The target is Speriolin C-terminal domain-containing protein, from Euteleosteomorpha.

Target sequence: LLGEIAYQLDKRILCYIFQGHRRLYGFTLLNIPDKIIEVSTHPLTGKVDEGYRFHLNQRYISLMEDLKQLGYKATLHPTLSEFIVNSYGILSQKPGNGCIWREAYNDPDLLRQWITTAVPPYLEKEVHIFLNCLCYMAGKDEKPLLIW

Starting minibinder: VKEFESEEEILFYLRRFLRQLMRLFKAAKKEGSSGIIEFAKHEFKKFYRRHKRYVKSGDSYLRRLYNRLKRLMQ

Co-folded model of the target and the binder:
Amino acid sequence: LLGEIAYQLDKRILCYIFQGHRRLYGFTLLNIPDKIIEVSTHPLTGKVDEGYRFHLNQRYISLMEDLKQLGYKATLHPTLSEFIVNSYGILSQKPGNGCIWREAYNDPDLLRQWITTAVPPYLEKEVHIFLNCLCYMAGKDEKPLLIW
Amino acid sequence: VKEFESEEEILFYLRRFLRQLMRLFKAAKKEGSSGIIEFAKHEFKKFYRRHKRYVKSGDSYLRRLYNRLKRLMQ
């Protein structure tokens, strides 16, 4: 579950910044500036659409400022989430339709209780930051807290 | 997660794990995050407990990574 929360947040950030792009293979939170240039560059001419590049950069900067108010540090948390996902994995099986656990995975108060009981005390603050950011992103895109 | 088919695949994963852990530890030290520092130290001890035979087995690159990270965490 820890890896799923970290993964979902990373995906929501990438999807928000690169709206309208359907395939984000190889995109990470660590290569966003490079990928902004890449998607703004015409594949045949090599000409950079500077207006679009500027637009995406502003979206990235604005989002990072919003998340910073929740405690998210762009210099630290992308590295933490990468480690967590690679080390702990994500949920391989999504909750089934009509399963009561599906409702629990979309209830931020139950997830906060899970953090208190299951996450080591030294990491609780960081996992709360991830969850708060995920709640913020879910509010922005009007989608469930976890997307399956 | 795929099953590892060979010792080389296992060593590749272990080397990557230590590099990622080193990057995380350095970032946490720079930002002053005591919680993430403690997390990284815990993961490092767990790594040795689980994989010590590979650290000892003579892959010099893995051993150099391990020793470097051990020094950084002291």

Every structure and outcome here comes from computed predictions of the interface, not from measurement.

Q: Binder I36 touches target L76, L80 and E126, while binder F39 nestles among target L80, F83, I84, Y88, Y122 and L123. Is predicted binding weaker or stronger with I36L and F39A?

A: Much weaker, so the starting design remains the current lead. L36 keeps the same partners, but A39 reaches only target Y122. Removing the ring probably leaves a hydrophobic hollow unfilled, though the edits are not tested separately.

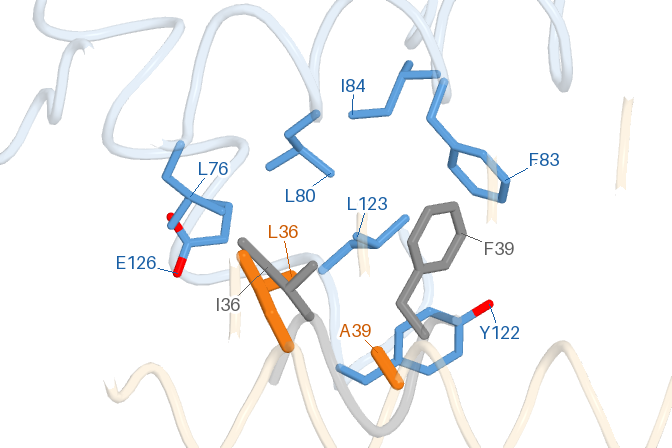
I36L and F39A near target L76, L80, F83 and Y122, with old side chains gray, new ones orange and target residues blue. In every panel, a dashed line is a polar contact in that particular model; only those that persist from model to model count as bonds in the text.

Q: Binder Q20 hydrogen-bonds to target N86, and binder L24 rests on target T79, L80 and F83, sharing the last two with binder F39. Do Q20A, L24V and F39R disrupt the modelled association?

A: Yes, severely. The mutant cannot be placed reliably on the target, so its contacts are unknown. A likely cause is the cost of burying arginine's charge in a hydrophobic patch.

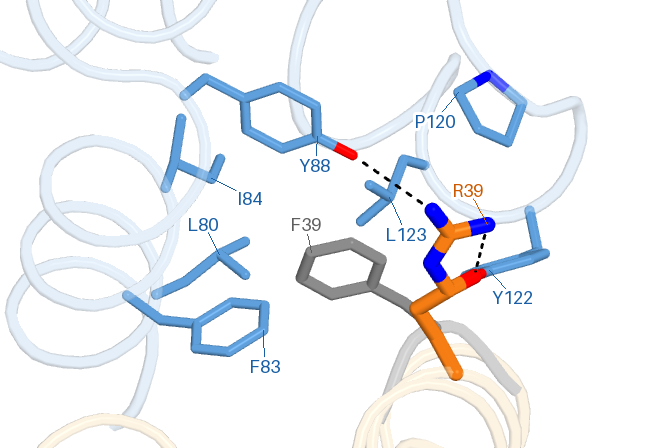
F39R with target L80, F83, I84 and L123.

Q: Binder R23 touches target T79 and forms a salt bridge with E82. Binder H42 grazes target Y122, and binder E43 lies against target F83 and hydrogen-bonds to Y88. Should I prioritize R23N, H42Q and E43F?

A: No, predicted binding falls. Q42 settles against target Y122 and F43 against target F83, S87 and Y88, but N23 only brushes target T79. The added packing apparently cannot repay the lost salt bridge and hydrogen bond.

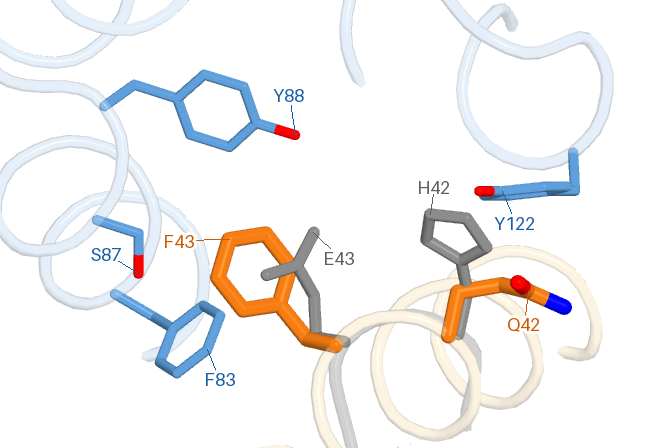
E43F and H42Q with target F83, S87, Y88 and Y122.

Q: In the binder's second helix, E38 leans on target Y122, and E43 meets target F83 and Y88. Would E38P with E43R be a gain or a loss for predicted binding?

A: A loss. P38 still touches target Y122, but R43 gives up target Y88, and binder I36 and F39 both lose target L80. Proline may distort the helix, compounding the missing hydrogen bond.

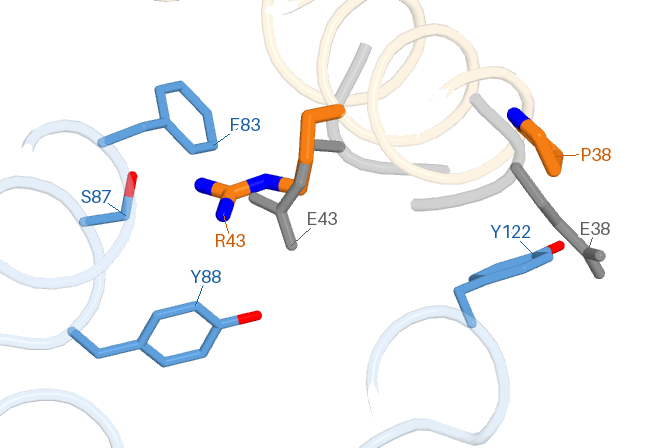
E43R and E38P with target F83, Y88 and Y122.

Q: Binder E31 hydrogen-bonds to target T75 and touches L76, while binder F39 spans the hydrophobic patch. Do E31W and F39L damage predicted binding?

A: They do. W31 keeps both partners and adds target K73, but L39 holds only target Y122 and L123. Leucine, though hydrophobic, seems too small to reach across to target L80, F83 and I84.

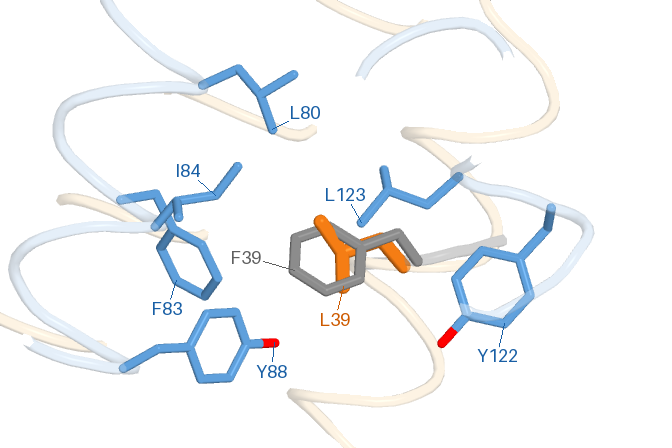
F39L with target L80, F83, Y122 and L123.

Q: Binder Y13 skims target N86, and binder L21 and F39 both press on target F83. Weaker or stronger in prediction: the mutant with Y13G, L21V and F39I?

A: Much weaker. V21 retains target F83, but I39 meets only target Y122, L123 and E126, and the hydrogen bonds from binder Q20 to target N86 and binder E43 to target Y88 disappear. Losing the ring is again a plausible cause, and glycine may also loosen the first helix.

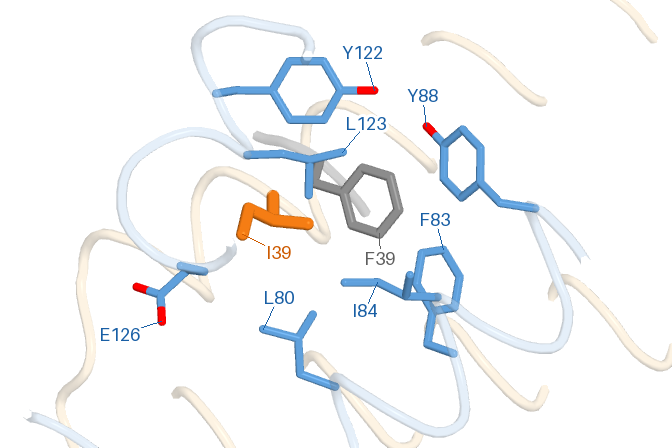
F39I with target F83, Y122, L123 and E126.

Q: Binder G35 scarcely reaches target Y122, and neighbouring I36 sits against target L76, L80 and E126. Are G35L and I36Y expected to damage binding?

A: Yes, badly. No dependable bound arrangement emerges. Both edits add bulk early in the second helix, where there may be too little room against the target.

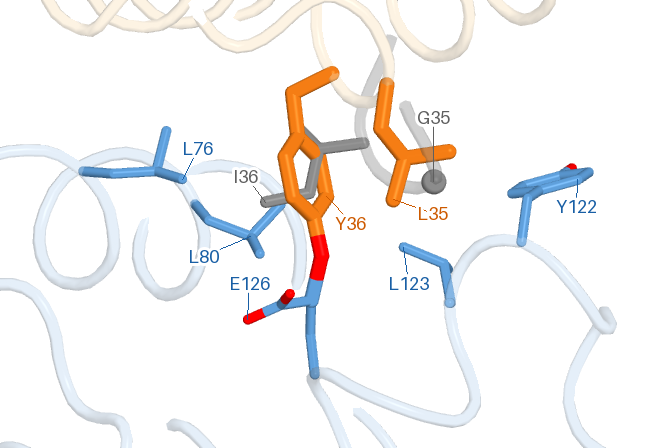
I36Y and G35L with target L76, L80, Y122 and E126.

Q: Binder L24 contacts target T79, L80 and F83; binder E31, target T75 and L76; and binder E38, target Y122. Would L24I, E31D and E38Y bring a gain or a loss?

A: A large loss in predicted binding. I24 and Y38 keep their partners, while D31 trades the hydrogen bond to target T75 for a salt bridge with target K73. Binder S33 also loses its hydrogen bond to target E126. These modest shifts do not readily explain so large a drop.

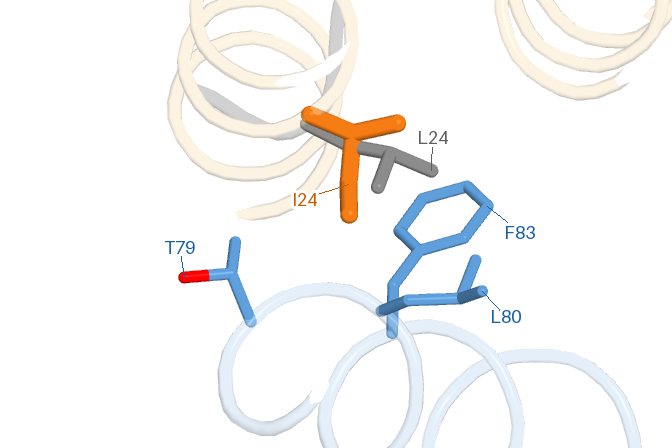
L24I with target T79, L80 and F83.

Q: Binder K2 lies in a loop with no lasting target contact, and binder I36 touches target L76, L80 and E126. Do K2P and I36V disrupt the modelled association?

A: No, they promote it, and this mutant becomes the current lead. V36 keeps the same partners, P2 stays out of the interface, and binder E31 gains packing against target K73 and T75. The smaller valine may let this region settle more closely, although proline could contribute indirectly.

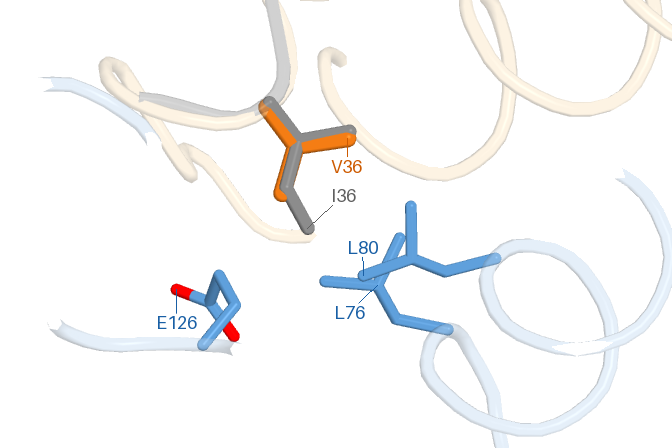
I36V with target L76, L80 and E126.

Q: Binder V1 and L11 make no consistent target contact, while binder K46, in the second helix, hydrogen-bonds to target Y88. Should I prioritize V1G, L11I and K46R?

A: Yes, predicted binding rises, and all three edits join the current lead. G1 and I11 remain off the interface, and R46 only grazes target Y88, so the contacts do not explain the gain.

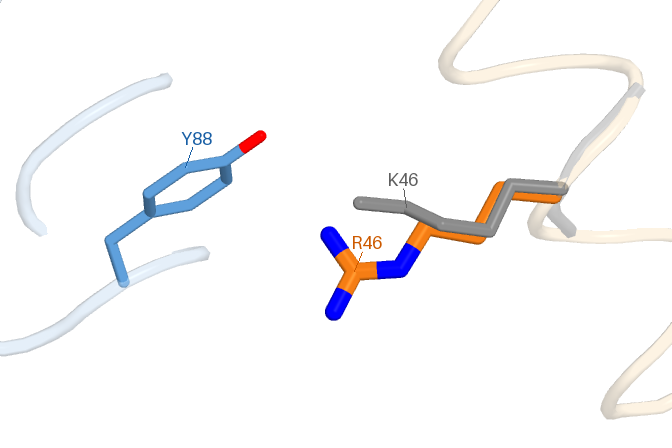
K46R with target Y88.

Q: Binder R23 pairs with target E82, while binder L24 and F39 share target L80 and F83. Is predicted binding weaker or stronger with R23Y, L24Y and F39L?

A: Far weaker, with no trustworthy placement on the target. An earlier mutant carrying F39L still docked, which suggests that the tyrosines add harm, perhaps by removing the salt bridge and crowding position 24.

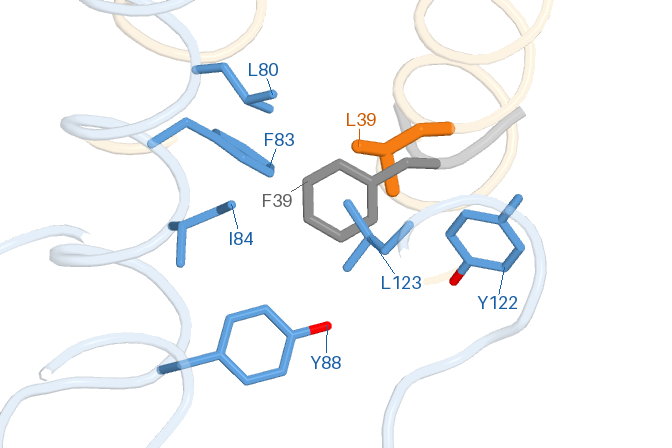
F39L with target L80, F83, I84 and Y122.

Q: Binder L24 rests on target T79, L80 and F83, and binder V36 on target L76, L80 and E126. Do L24V and V36L damage computed binding?

A: They do; it suffers. Both new residues keep those partners, but binder F39 loses target I84, and binder E31 and E43 lose some packing. Moving bulk from one helix to the other may shift how the pair sits, which new polar contacts with target K73 and Y122 seemingly fail to offset.

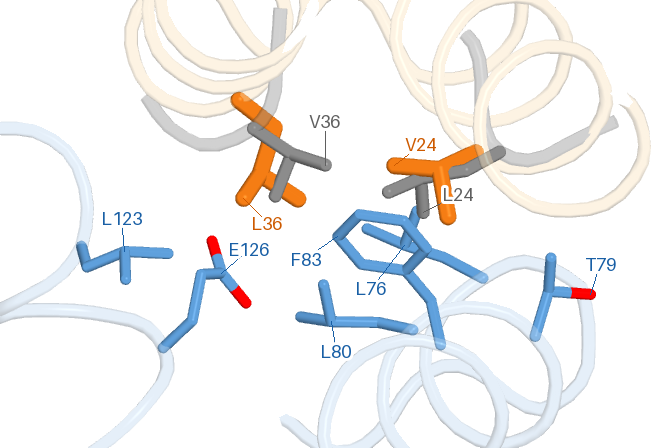
V36L and L24V with target L76, T79, L80 and F83.

Q: Binder F17 touches target F83, binder Q20 hydrogen-bonds to target N86, and binder H51 has no regular target partner. Would F17V, Q20I and H51Y be a gain or a loss?

A: A predicted gain, and this mutant is now the current lead. I20 lies across target E82, F83 and N86, V17 meets target N86, and Y51 stays clear. Binder Y13 gains a hydrogen bond to the backbone of target S87, and binder R16 gains one to target N86. Isoleucine plausibly takes over the packing on F83 while the smaller valine lets the first helix approach, but no edit can be credited alone.

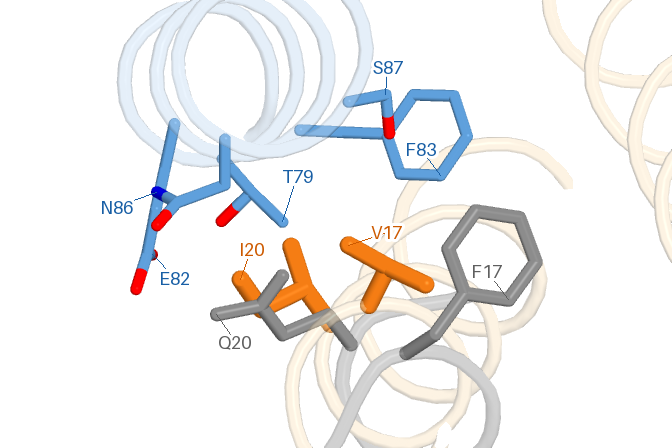
Q20I and F17V with target E82, F83, N86 and S87.

Q: Binder L21 touches target F83, binder R23 pairs with target E82, and binder E43 hydrogen-bonds to target Y88. Do L21T, R23D and E43D disrupt the modelled association?

A: Yes, greatly. T21 and D43 both touch target F83, but the salt bridge and the Y88 hydrogen bond vanish, as does binder Y13's hold on target S87. Aspartate probably repels target E82 from position 23 and is too short to reach Y88 from position 43.

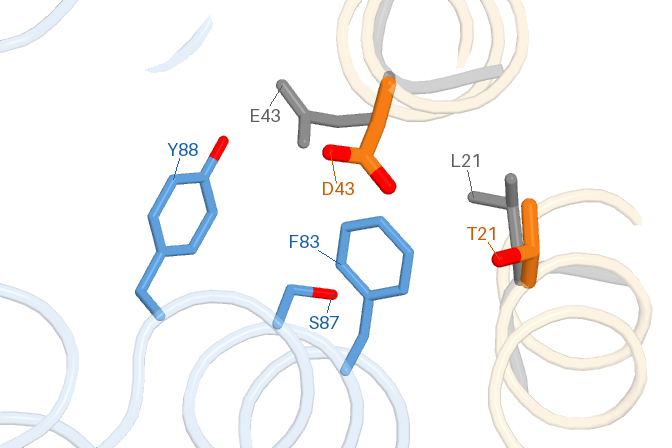
E43D and L21T with target F83, S87 and Y88.

Q: Binder L24 and F39 cover target L80 and F83 with nonpolar side chains. Should I prioritize L24H and F39Y when choosing which binders to make?

A: No, predicted binding falls sharply. H24 adds hydrogen bonds to target T79 and the backbone of L80, and Y39 keeps its partners and adds target Y88, but binder Y13 and V17 lose their contacts with target S87 and N86. Burying polar groups may cost more than the new contacts return.

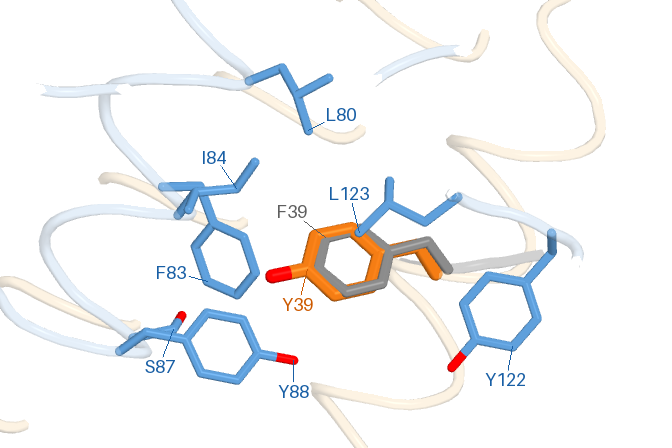
F39Y with target L80, F83, I84 and Y88.

Q: Binder Y13 hydrogen-bonds to the backbone of target S87, binder F47 touches target F83, and binder L69, in the third helix, is off the interface. Weaker or stronger: the mutant with Y13W, F47L and L69A?

A: Neither; predicted binding is about the same, and the current lead stays. W13 bonds to the backbone of target N86 instead, L47 only brushes target F83, and A69 remains uninvolved. Binder V17 moves from target N86 to F83, so the changes may cancel out.

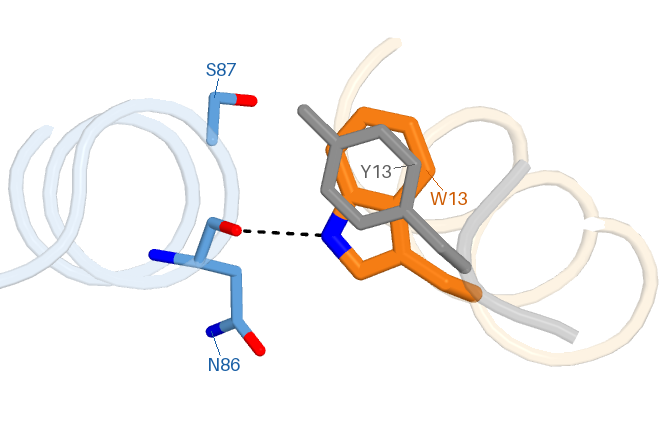
Y13W with target N86 and S87.

The best design overall carries V1G, K2P, L11I, F17V, Q20I, I36V, K46R and H51Y. Its interface is modelled with confidence, and it is predicted to bind far better than the start.

Final sequence: GPEFESEEEIIFYLRRVLRILMRLFKAAKKEGSSGVIEFAKHEFKRFYRRYKRYVKSGDSYLRRLYNRLKRLMQ

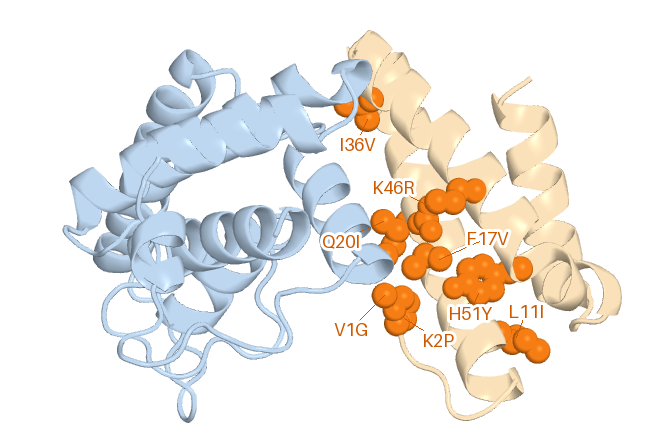
The final complex, with the target pale blue, the binder pale orange and side chains that differ from the start as orange spheres.

The predictions favor a closely fitted nonpolar core over target L80, F83, I84 and L123, though every mutant combines edits, so lessons about single positions are inferences. On the binder, they favor phenylalanine at 39 and leucine at 21 and 24, since every mutant replacing any of these fares worse. Compact valine suits position 36, and isoleucine at 20 does well alongside valine at 17.

Around that core, they favor polar side chains long enough to reach their partners: binder R23 to target E82, binder E43 to target Y88, binder E31 to target T75 and binder R16 to target N86. Binder position 13 appears to accept tyrosine or tryptophan as a hydrogen-bond partner for the target's backbone. The predictions argue against smaller or more polar side chains at binder positions 24 and 39, added bulk at 35 and 36, proline at 38, and a negative charge facing target E82.